Scientist: The target is the archaeal cell division protein SepF, with this sequence: MELEKLTGVEESLRKVIDRILGGKKPAPASPPEMYLKAIPLRTYEDVDIIKSEVRAGNIVITNVSPLAKRSIEDVKRAISELSEYMTLLEGDIARLGEERVVLTPKNVKIWRGEAKKEG

The starting binder is: SGSSASLSEILKEVLKEFIPYDLEAENPNKIKLVNPQKDVKIKIEVLGGDEEDKKILEIIKKSLKLENASQ

Predicted complex (target, then binder):
């Protein structure tokens, strides 16, 4: 907020020319990139990799079956940790079938439709 | 042996405890994500996943592109 005001004041000298001339240069719109990544959950430590990817603005699907074959309790802890992290990130999370989870970054929400989708 | 109930059935119950919403129950072609930033380059990377994962990511990618095209 205060930074915005300072930037506005700094503009008074240079941007007077830009305003009069109609803003001769728009900001270059290099489109941001978003990756859709499949990252299996093979060990509990893979949770950190998944967190890092979603924090970076990527969409992740994760198959939890590899970890489940070793420890259902570790799956419970991993999913609990991811769910909590997604709340902090203000991202979204949903089941995708019986063994997969989709996680989305802050700017992406999973559309749940209207309540009538149940019939 | 049939008494070893499939790991998938057990997983479904475990995942439902933390994540009640199931996207696939609505039909895979209805996977729809809302991204307010319409002008995004979307790329797919499969980091140790399988062919099913790639198919799912292609469906998600198509959903994001349809949101921008808006028929």
């Amino acid at each position: 907020m205060e930074l915005e005001k300072l930037t506005g004041v700094e503009e008074s000298l240079r941007k007077v020319i830009d305003r009069i001339l109609g803003g001769k240069k728009p900001a270059p719109a290099s489109p941001p990139e978003m990756y859709l990544k499949a990252i299996p959950l093979r060990t509990y430590e893979d949770v950190d990799i998944i967190k890092s990817e979603v924090r970076a603005g990527n969409i992740v699907i994760t198959n939890v079956s590899p970890l489940a074959k070793r420890s259902i309790e570790d799956v419970k802890r991993a999913i609990s940790e991811l769910s909590e992290y997604m709340t902090l990130l203000e991202g979204d999370i949903a089941r995708l079938g019986e063994e997969r989870v989709v996680l989305t970054p802050k700017n992406v929400k999973i559309w749940r439709g209207e309540a009538k989708k149940e019939g | 042996s049939g008494s070893s109930a499939s790991l998938s059935e057990i997983l479904k119950e475990v995942l439902k405890e933390f994540i009640p919403y199931d996207l696939e129950a609505e039909n895979p072609n209805k996977i729809k994500l809302v991204n307010p930033q319409k002008d995004v380059k979307i790329k797919i990377e499969v980091l140790g996943g399988d062919e099913e994962d790639k198919k799912i990511l292609e469906i998600i990618k198509k959903s994001l592109k349809l949101e921008n095209a808006s028929q």

Colleague: Every structure here, and every gain, loss or tie, is a computed estimate rather than a measurement.

Scientist: Round one mutates the binder's Val14 to Ile, Val34 to Ile, Glu52 to Lys and Asn68 to Gln. On the target, Val14 touches Lys76, Val34 pairs backbones with Lys109 and touches Trp111, and Glu52 meets Arg100. Asn68 has no lasting partner. Is this variant going to bind worse?

Colleague: No, it is predicted to bind better, and becomes the template for further mutations. Ile14, in the first helix, also reaches target Ile72, while Ile34 keeps the old contacts and Gln68 stays free. The extra hydrophobic contact may outweigh placing Lys52 near the like-charged Arg100, but no mutation is tested alone.

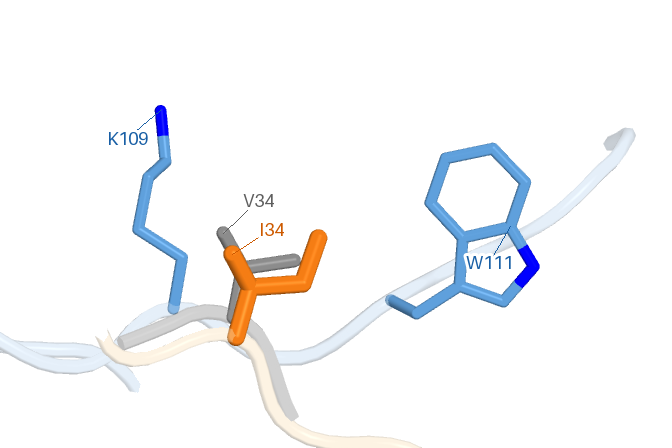
Val34 to Ile beside target Lys109 and Trp111, with the old side chain gray, the new one orange and target residues blue. Dashes in these pictures mark polar contacts in a single prediction; a bond that most other predictions lack is treated as absent in the text.

Scientist: Round two has Ile19 to Glu, Glu24 to Asn, Asp50 to Gln and Leu57 to Asp. Loop residue Ile19 nestles among target Ile79, Ile93, Ala94, Arg95 and Val101. Glu24 touches target Leu96 and Gly97, Asp50 salt-bridges target Arg100, and Leu57, in the second helix, covers target Leu36, Lys37, Ala38 and Ile61. Is this likely to hurt?

Colleague: Yes, it likely does. The binder shifts, Glu19 trades its pocket for a salt bridge with target Arg95, and the other three lose steady contact. Charges probably suit these hydrophobic patches poorly.

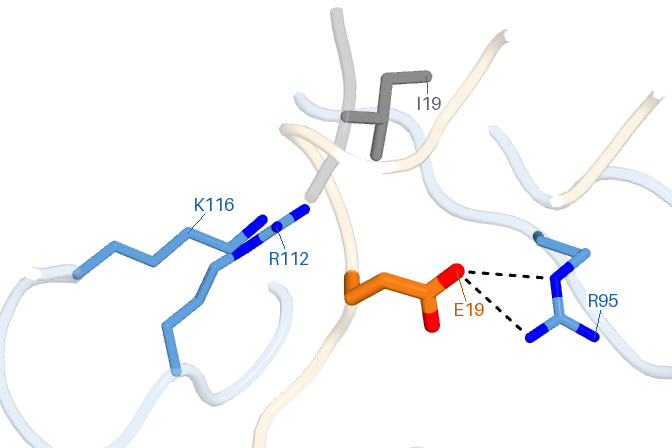
Ile19 to Glu near target Arg95, Arg112 and Lys116, with the old binder overlaid on the new pose.

Scientist: Round three is Ile34 to Asp, in the loop that pairs with target Lys109 and leans on Trp111. Does it bind less well than the template?

Colleague: No, about as well in the model, so the template stays. Asp34 loses Trp111 but keeps the backbone bond, which may matter more than the side chain.

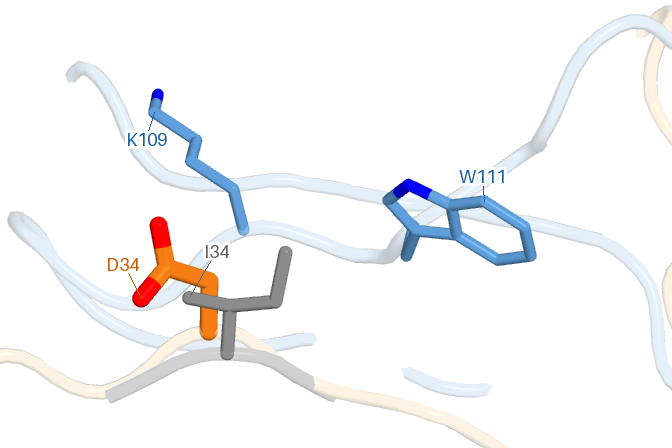
Ile34 to Asp beside target Lys109 and Trp111.

Scientist: Round four brings Asn35 to Ser, Glu45 to Arg, Gly49 to Gln and Leu57 to Thr. On the target, Asn35 touches Val108, Gly49 grazes Pro40, and Leu57 covers the Leu36 patch. Glu45, in the second strand, pairs backbones with target Leu36 and Ala38 and salt-bridges Lys37. Which direction does binding move?

Colleague: Predicted binding stays flat. Arg45 loses the salt bridge but keeps the pairing and lies against target Tyr35 and Lys37. Thr57 retains only Leu36, and Ser35 and Gln49 make little or no contact. A smaller, uncharged residue at 57 seems tolerable in this combination.

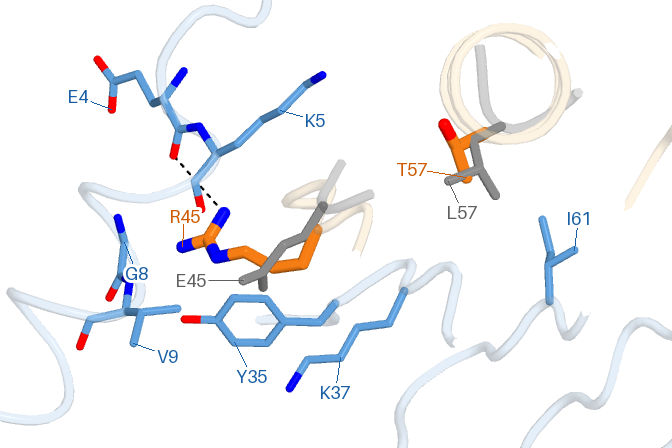
Glu45 to Arg and Leu57 to Thr, with target residues including Tyr35, Lys37 and Ile61.

Scientist: Round five is Glu45 to Asn alone, at that salt bridge with target Lys37. Will it bind worse?

Colleague: No, about equally, by prediction. Asn45 lets go of Lys37 but keeps its backbone bonds, so the salt bridge looks dispensable.

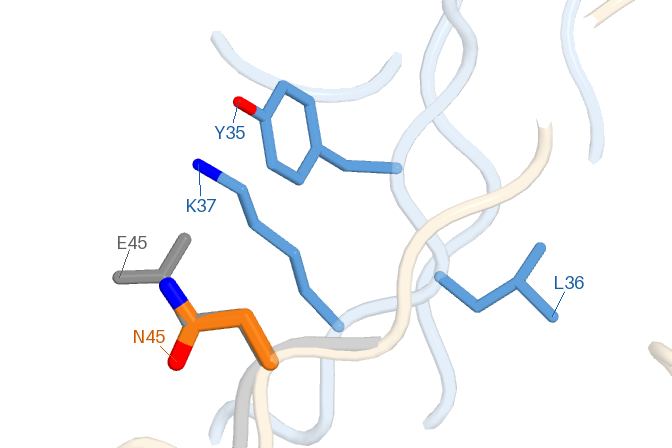
Glu45 to Asn beside target Tyr35, Leu36 and Lys37.

Scientist: Round six has Asn35 to Glu, Lys41 to Trp and Lys43 to Arg. Asn35 touches target Val108. Both lysines pair backbones with the target between Pro32 and Leu36, and Lys43 salt-bridges its Glu33. Is this likely to weaken the interaction?

Colleague: Yes, that is the prediction. Trp41 loses its pairing, Arg43 keeps only the bond to target Met34, and Glu35 makes glancing contacts. Bulkier side chains may disturb the strand pairing, though the three effects can't be separated.

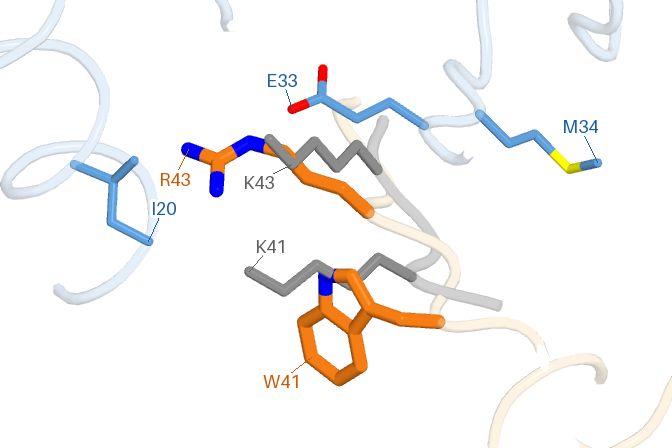
Lys43 to Arg and Lys41 to Trp near target Ile20, Glu33 and Met34, with the old binder overlaid on the new pose.

Scientist: Round seven is Pro28 to Leu, at a loop position with no stable target contact. Does it bind less well than the template?

Colleague: No, it is computed to bind better and becomes the template. Leu28 reaches target Leu96, and binder Lys30 gains a backbone pairing with target Trp111, while binder Glu24 loses its contacts. Removing the rigid proline may let the loop settle more favorably.

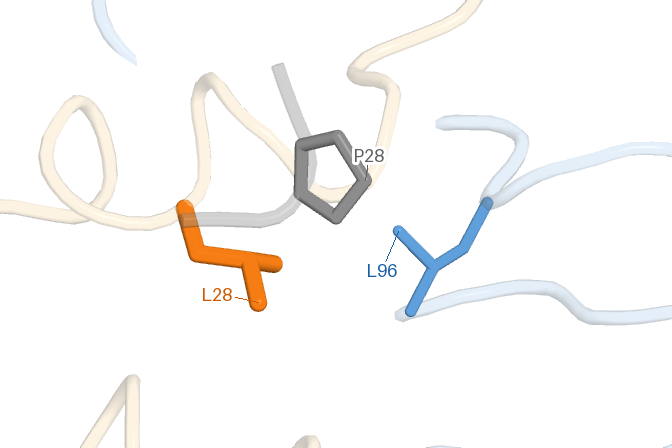
Pro28 to Leu beside target Leu96, with the old binder overlaid on the new pose.

Scientist: Round eight has Ser8 to Lys, Ile19 to Gln, Glu24 to Val and Gly48 to Met. On the target, Ser8 touches Glu98, Ile19 fills the Ile79 pocket, Glu24 brushes Arg95 and Leu96, and Gly48 brushes Ala38 and Pro40. Which way does binding go?

Colleague: Far downward, in the model. Lys8 salt-bridges Glu98, Met48 meets target Pro40 and Arg42, and Val24 remains marginal. But Gln19 touches only Arg95, and binder Pro20 and Tyr21 lose their backbone bonds to it. Vacating the pocket plausibly loosens the loop.

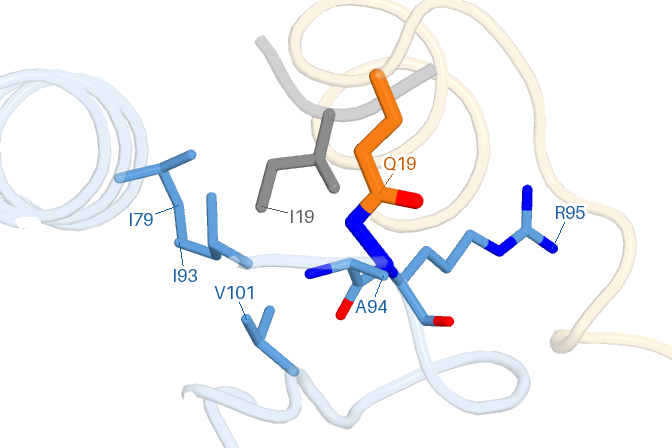
Ile19 to Gln among target Ile79, Ile93, Ala94, Arg95 and Val101.

Scientist: Round nine has Leu11 to Ile, Val46 to Leu and Ile60 to Leu. On the target, helical Leu11 touches Val64, Ser65, Ala68 and Glu99, Val46 grazes Ala38, and Ile60, in the second helix, touches Leu36. Is it going to bind worse?

Colleague: No, better by prediction, and all three enter the template. Leu60 adds target Ile59, Ile11 drops Val64, and Leu46 still only grazes Ala38. Reshaping hydrophobic side chains may improve the fit, but none earns individual credit. Binder Leu28 also leaves target Leu96, so that contact appears unnecessary.

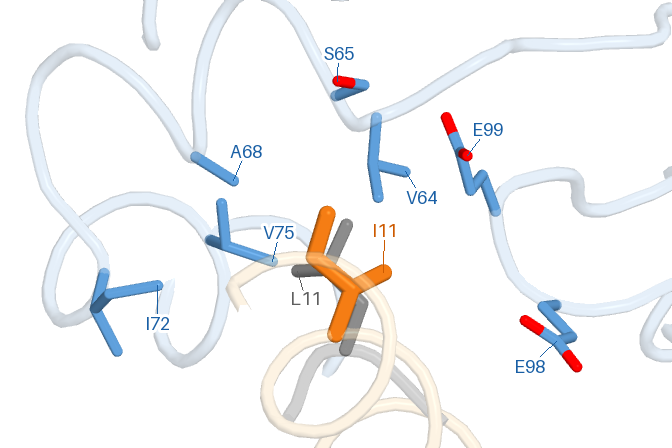
Leu11 to Ile, with target residues including Val64, Ser65, Ala68 and Glu99.

Scientist: Round ten is Ile10 to Gln, where the first helix rests on target Ile72. Is that likely to hurt?

Colleague: No, the interaction probably stays the same. Gln10 still meets Ile72, perhaps through its methylene groups.

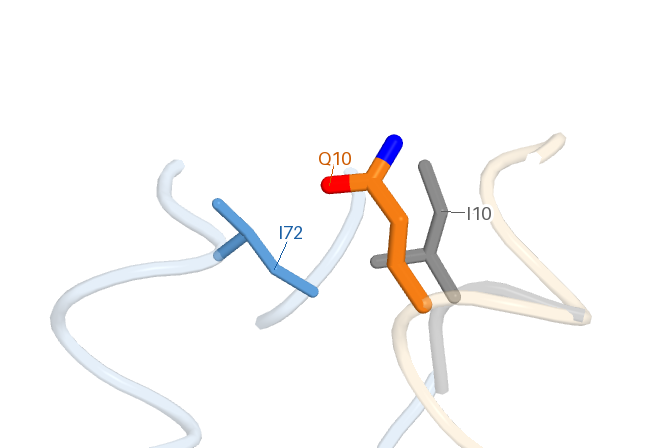
Ile10 to Gln beside target Ile72.

Scientist: Round eleven has Lys12 to Ser, Ile19 to Leu and Tyr21 to Lys. On the target, Lys12 touches Glu98, Ile19 occupies its pocket, and Tyr21 pairs backbones with Arg95 and lies against Ile110 and Arg112. Does it bind less well than the template?

Colleague: Yes, less well, as modelled. Ser12 gains a backbone bond to Glu98, and Leu19 keeps most of the pocket. Lys21 salt-bridges target Asp92, but loses the Arg95 pairing and crowds the positive Arg112. A weakened hold on Arg95 is a plausible cause.

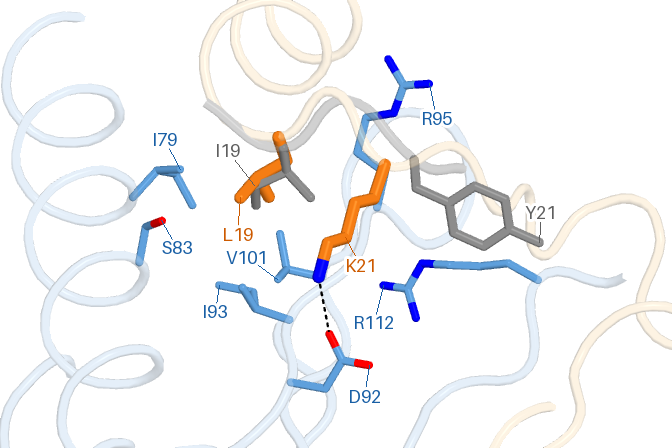
Ile19 to Leu and Tyr21 to Lys, with target residues including Ile79, Asp92, Arg95 and Arg112.

Scientist: Round twelve is Glu26 to Lys, in a loop and without a regular target partner. Which direction does binding move?

Colleague: Nowhere, by prediction. Lys26 also finds no partner, which probably makes its charge unimportant.

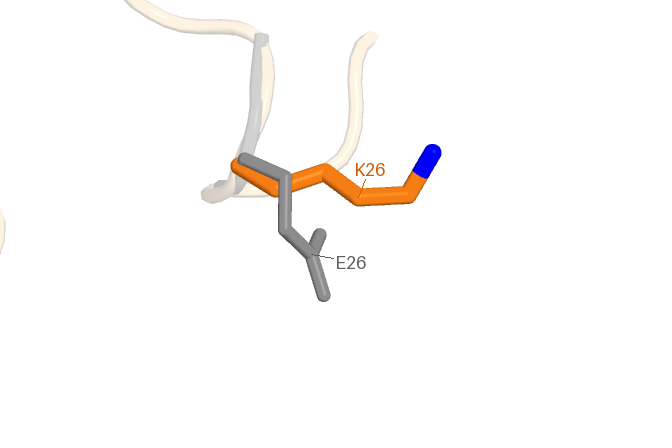
Glu26 to Lys, with no target residue close enough to draw.

Scientist: Round thirteen is Leu7 to Ile, where the first helix touches target Ala68 and Lys69. Will it bind worse?

Colleague: No, the estimate is about equal. Ile7 only skims target Ala68 and Ile72, suggesting that snug packing matters little here.

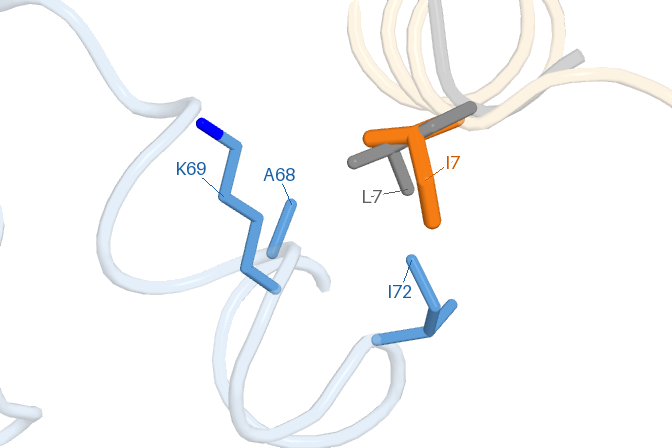
Leu7 to Ile near target Ala68, Lys69 and Ile72.

Scientist: Round fourteen has Leu15 to Asn, Phe18 to Tyr, Pro20 to Asp and Leu47 to Phe. From the first helix, Leu15 contacts target Val64, Ile79, Arg95, Glu99 and Val101, and Phe18 touches Ile79 and Ser80. Pro20 bonds to target Arg95, and Leu47 pairs with target Ala38 and touches Ile39. Is this likely to hurt?

Colleague: Yes, severely, according to the prediction. Asn15 keeps only Arg95, and Asp20 loses its bond. Tyr18 adds contacts and Phe47 preserves the old ones, so I suspect mainly the lost hydrophobic packing at 15.

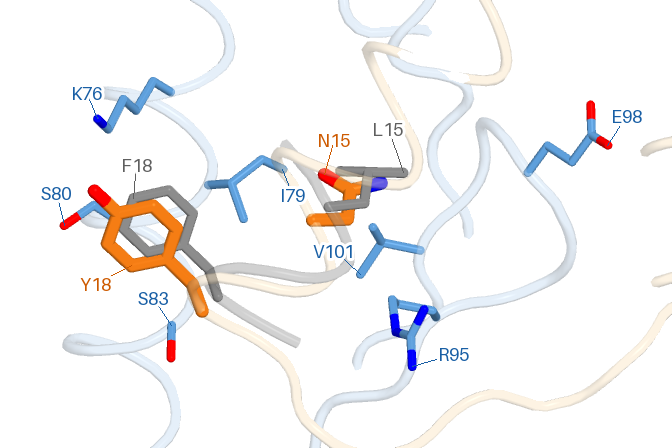
Leu15 to Asn and Phe18 to Tyr, with target residues including Lys76, Ile79, Arg95 and Val101.

Scientist: Round fifteen repeats Lys12 to Ser, Ile19 to Leu and Tyr21 to Lys, facing target Glu98, the pocket and Arg112. It adds Glu45 to Ile, opposite target Lys37. Does it bind less well than the template?

Colleague: Yes, it is predicted to bind far less well, a larger drop than the trio alone. Leu19 and Lys21 both lack backbone bonds to target Arg95. Ile45 loses the salt bridge but keeps its pairing and touches target Tyr35. Since Asn and Arg are tolerated there, its contacts don't explain the extra loss.

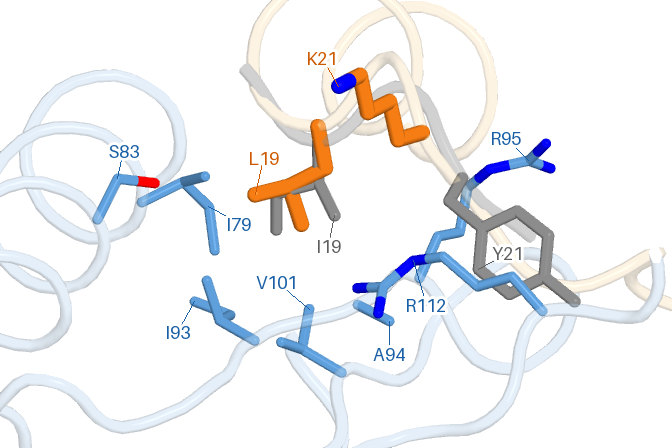
Ile19 to Leu and Tyr21 to Lys, with target residues including Ile79, Ile93, Arg95 and Arg112.

Scientist: Round sixteen is Leu57 to Glu alone, over target Leu36, Lys37, Ala38 and Ile61. Which way does binding move?

Colleague: Steeply downward, in the prediction. Glu57 keeps most of those neighbors and even hydrogen-bonds to Ala38's backbone. Burying a charge against a hydrophobic surface probably costs much more than that bond returns, which fits Asp faring poorly and Thr being tolerated.

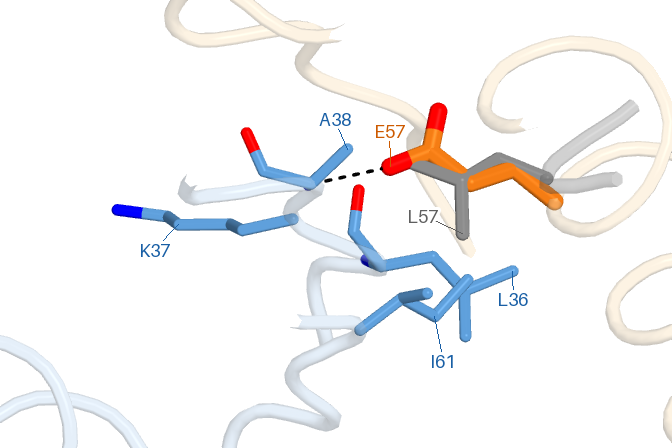
Leu57 to Glu among target Leu36, Lys37, Ala38 and Ile61.

Scientist: Round seventeen is Asp22 to Gln. This loop residue salt-bridges target Arg95 and hydrogen-bonds to Gly97's backbone. Is it going to bind worse?

Colleague: No, about equally in the model, so the template stands. Gln22 hydrogen-bonds to both, which apparently makes up for the lost charge.

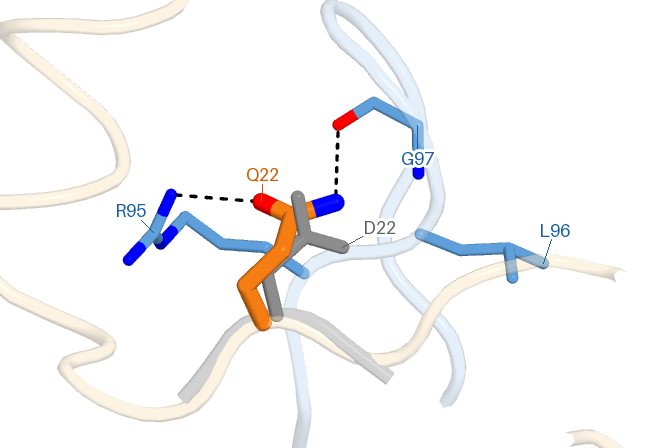
Asp22 to Gln beside target Arg95, Leu96 and Gly97.

Scientist: Which design is best overall?

Colleague: The template from round nine, carrying the mutations of rounds one, seven and nine. It is predicted to bind far better than the start, with a confidently modelled interface: SGSSASLSEIIKEILKEFIPYDLEAENLNKIKLINPQKDVKIKIELLGGDEKDKKILEILKKSLKLEQASQ

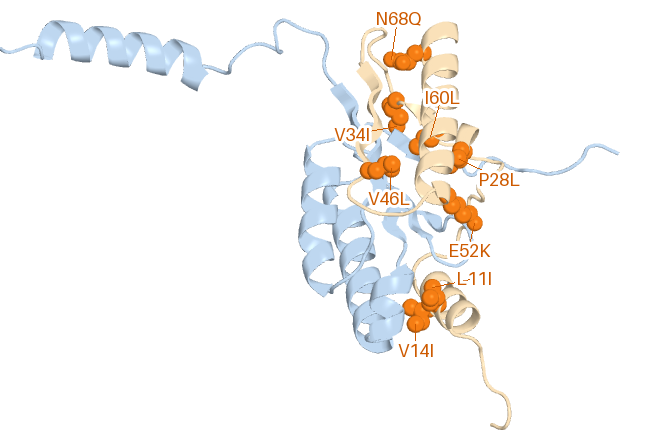
The final complex, with the target pale blue, the binder pale orange and side chains that differ from the start as orange spheres.

Scientist: What does this target want from a binder?

Colleague: The predictions favor hydrophobic side chains on two target patches: binder Leu15 and Ile19 against Ile79 and Val101, and binder Leu57 and Leu60 around Leu36. They also favor intact backbone bonds, from binder residues 19 to 23 to target Arg95, and from the strand bearing Lys41, Lys43 and Glu45 to target residues 32 to 38. Binder Ile14 and Leu28 accompany predicted gains, while positions 7, 10, 22, 26 and 34 tolerate the replacements tried.

The clearest thing to avoid is a negative charge at binder position 57. Polar residues at 15 or 19, lysine at 21 and bulkier residues at 41 and 43 also look unfavorable, though that evidence comes only from combined mutations. New salt bridges do not appear to make up for lost packing or backbone pairing.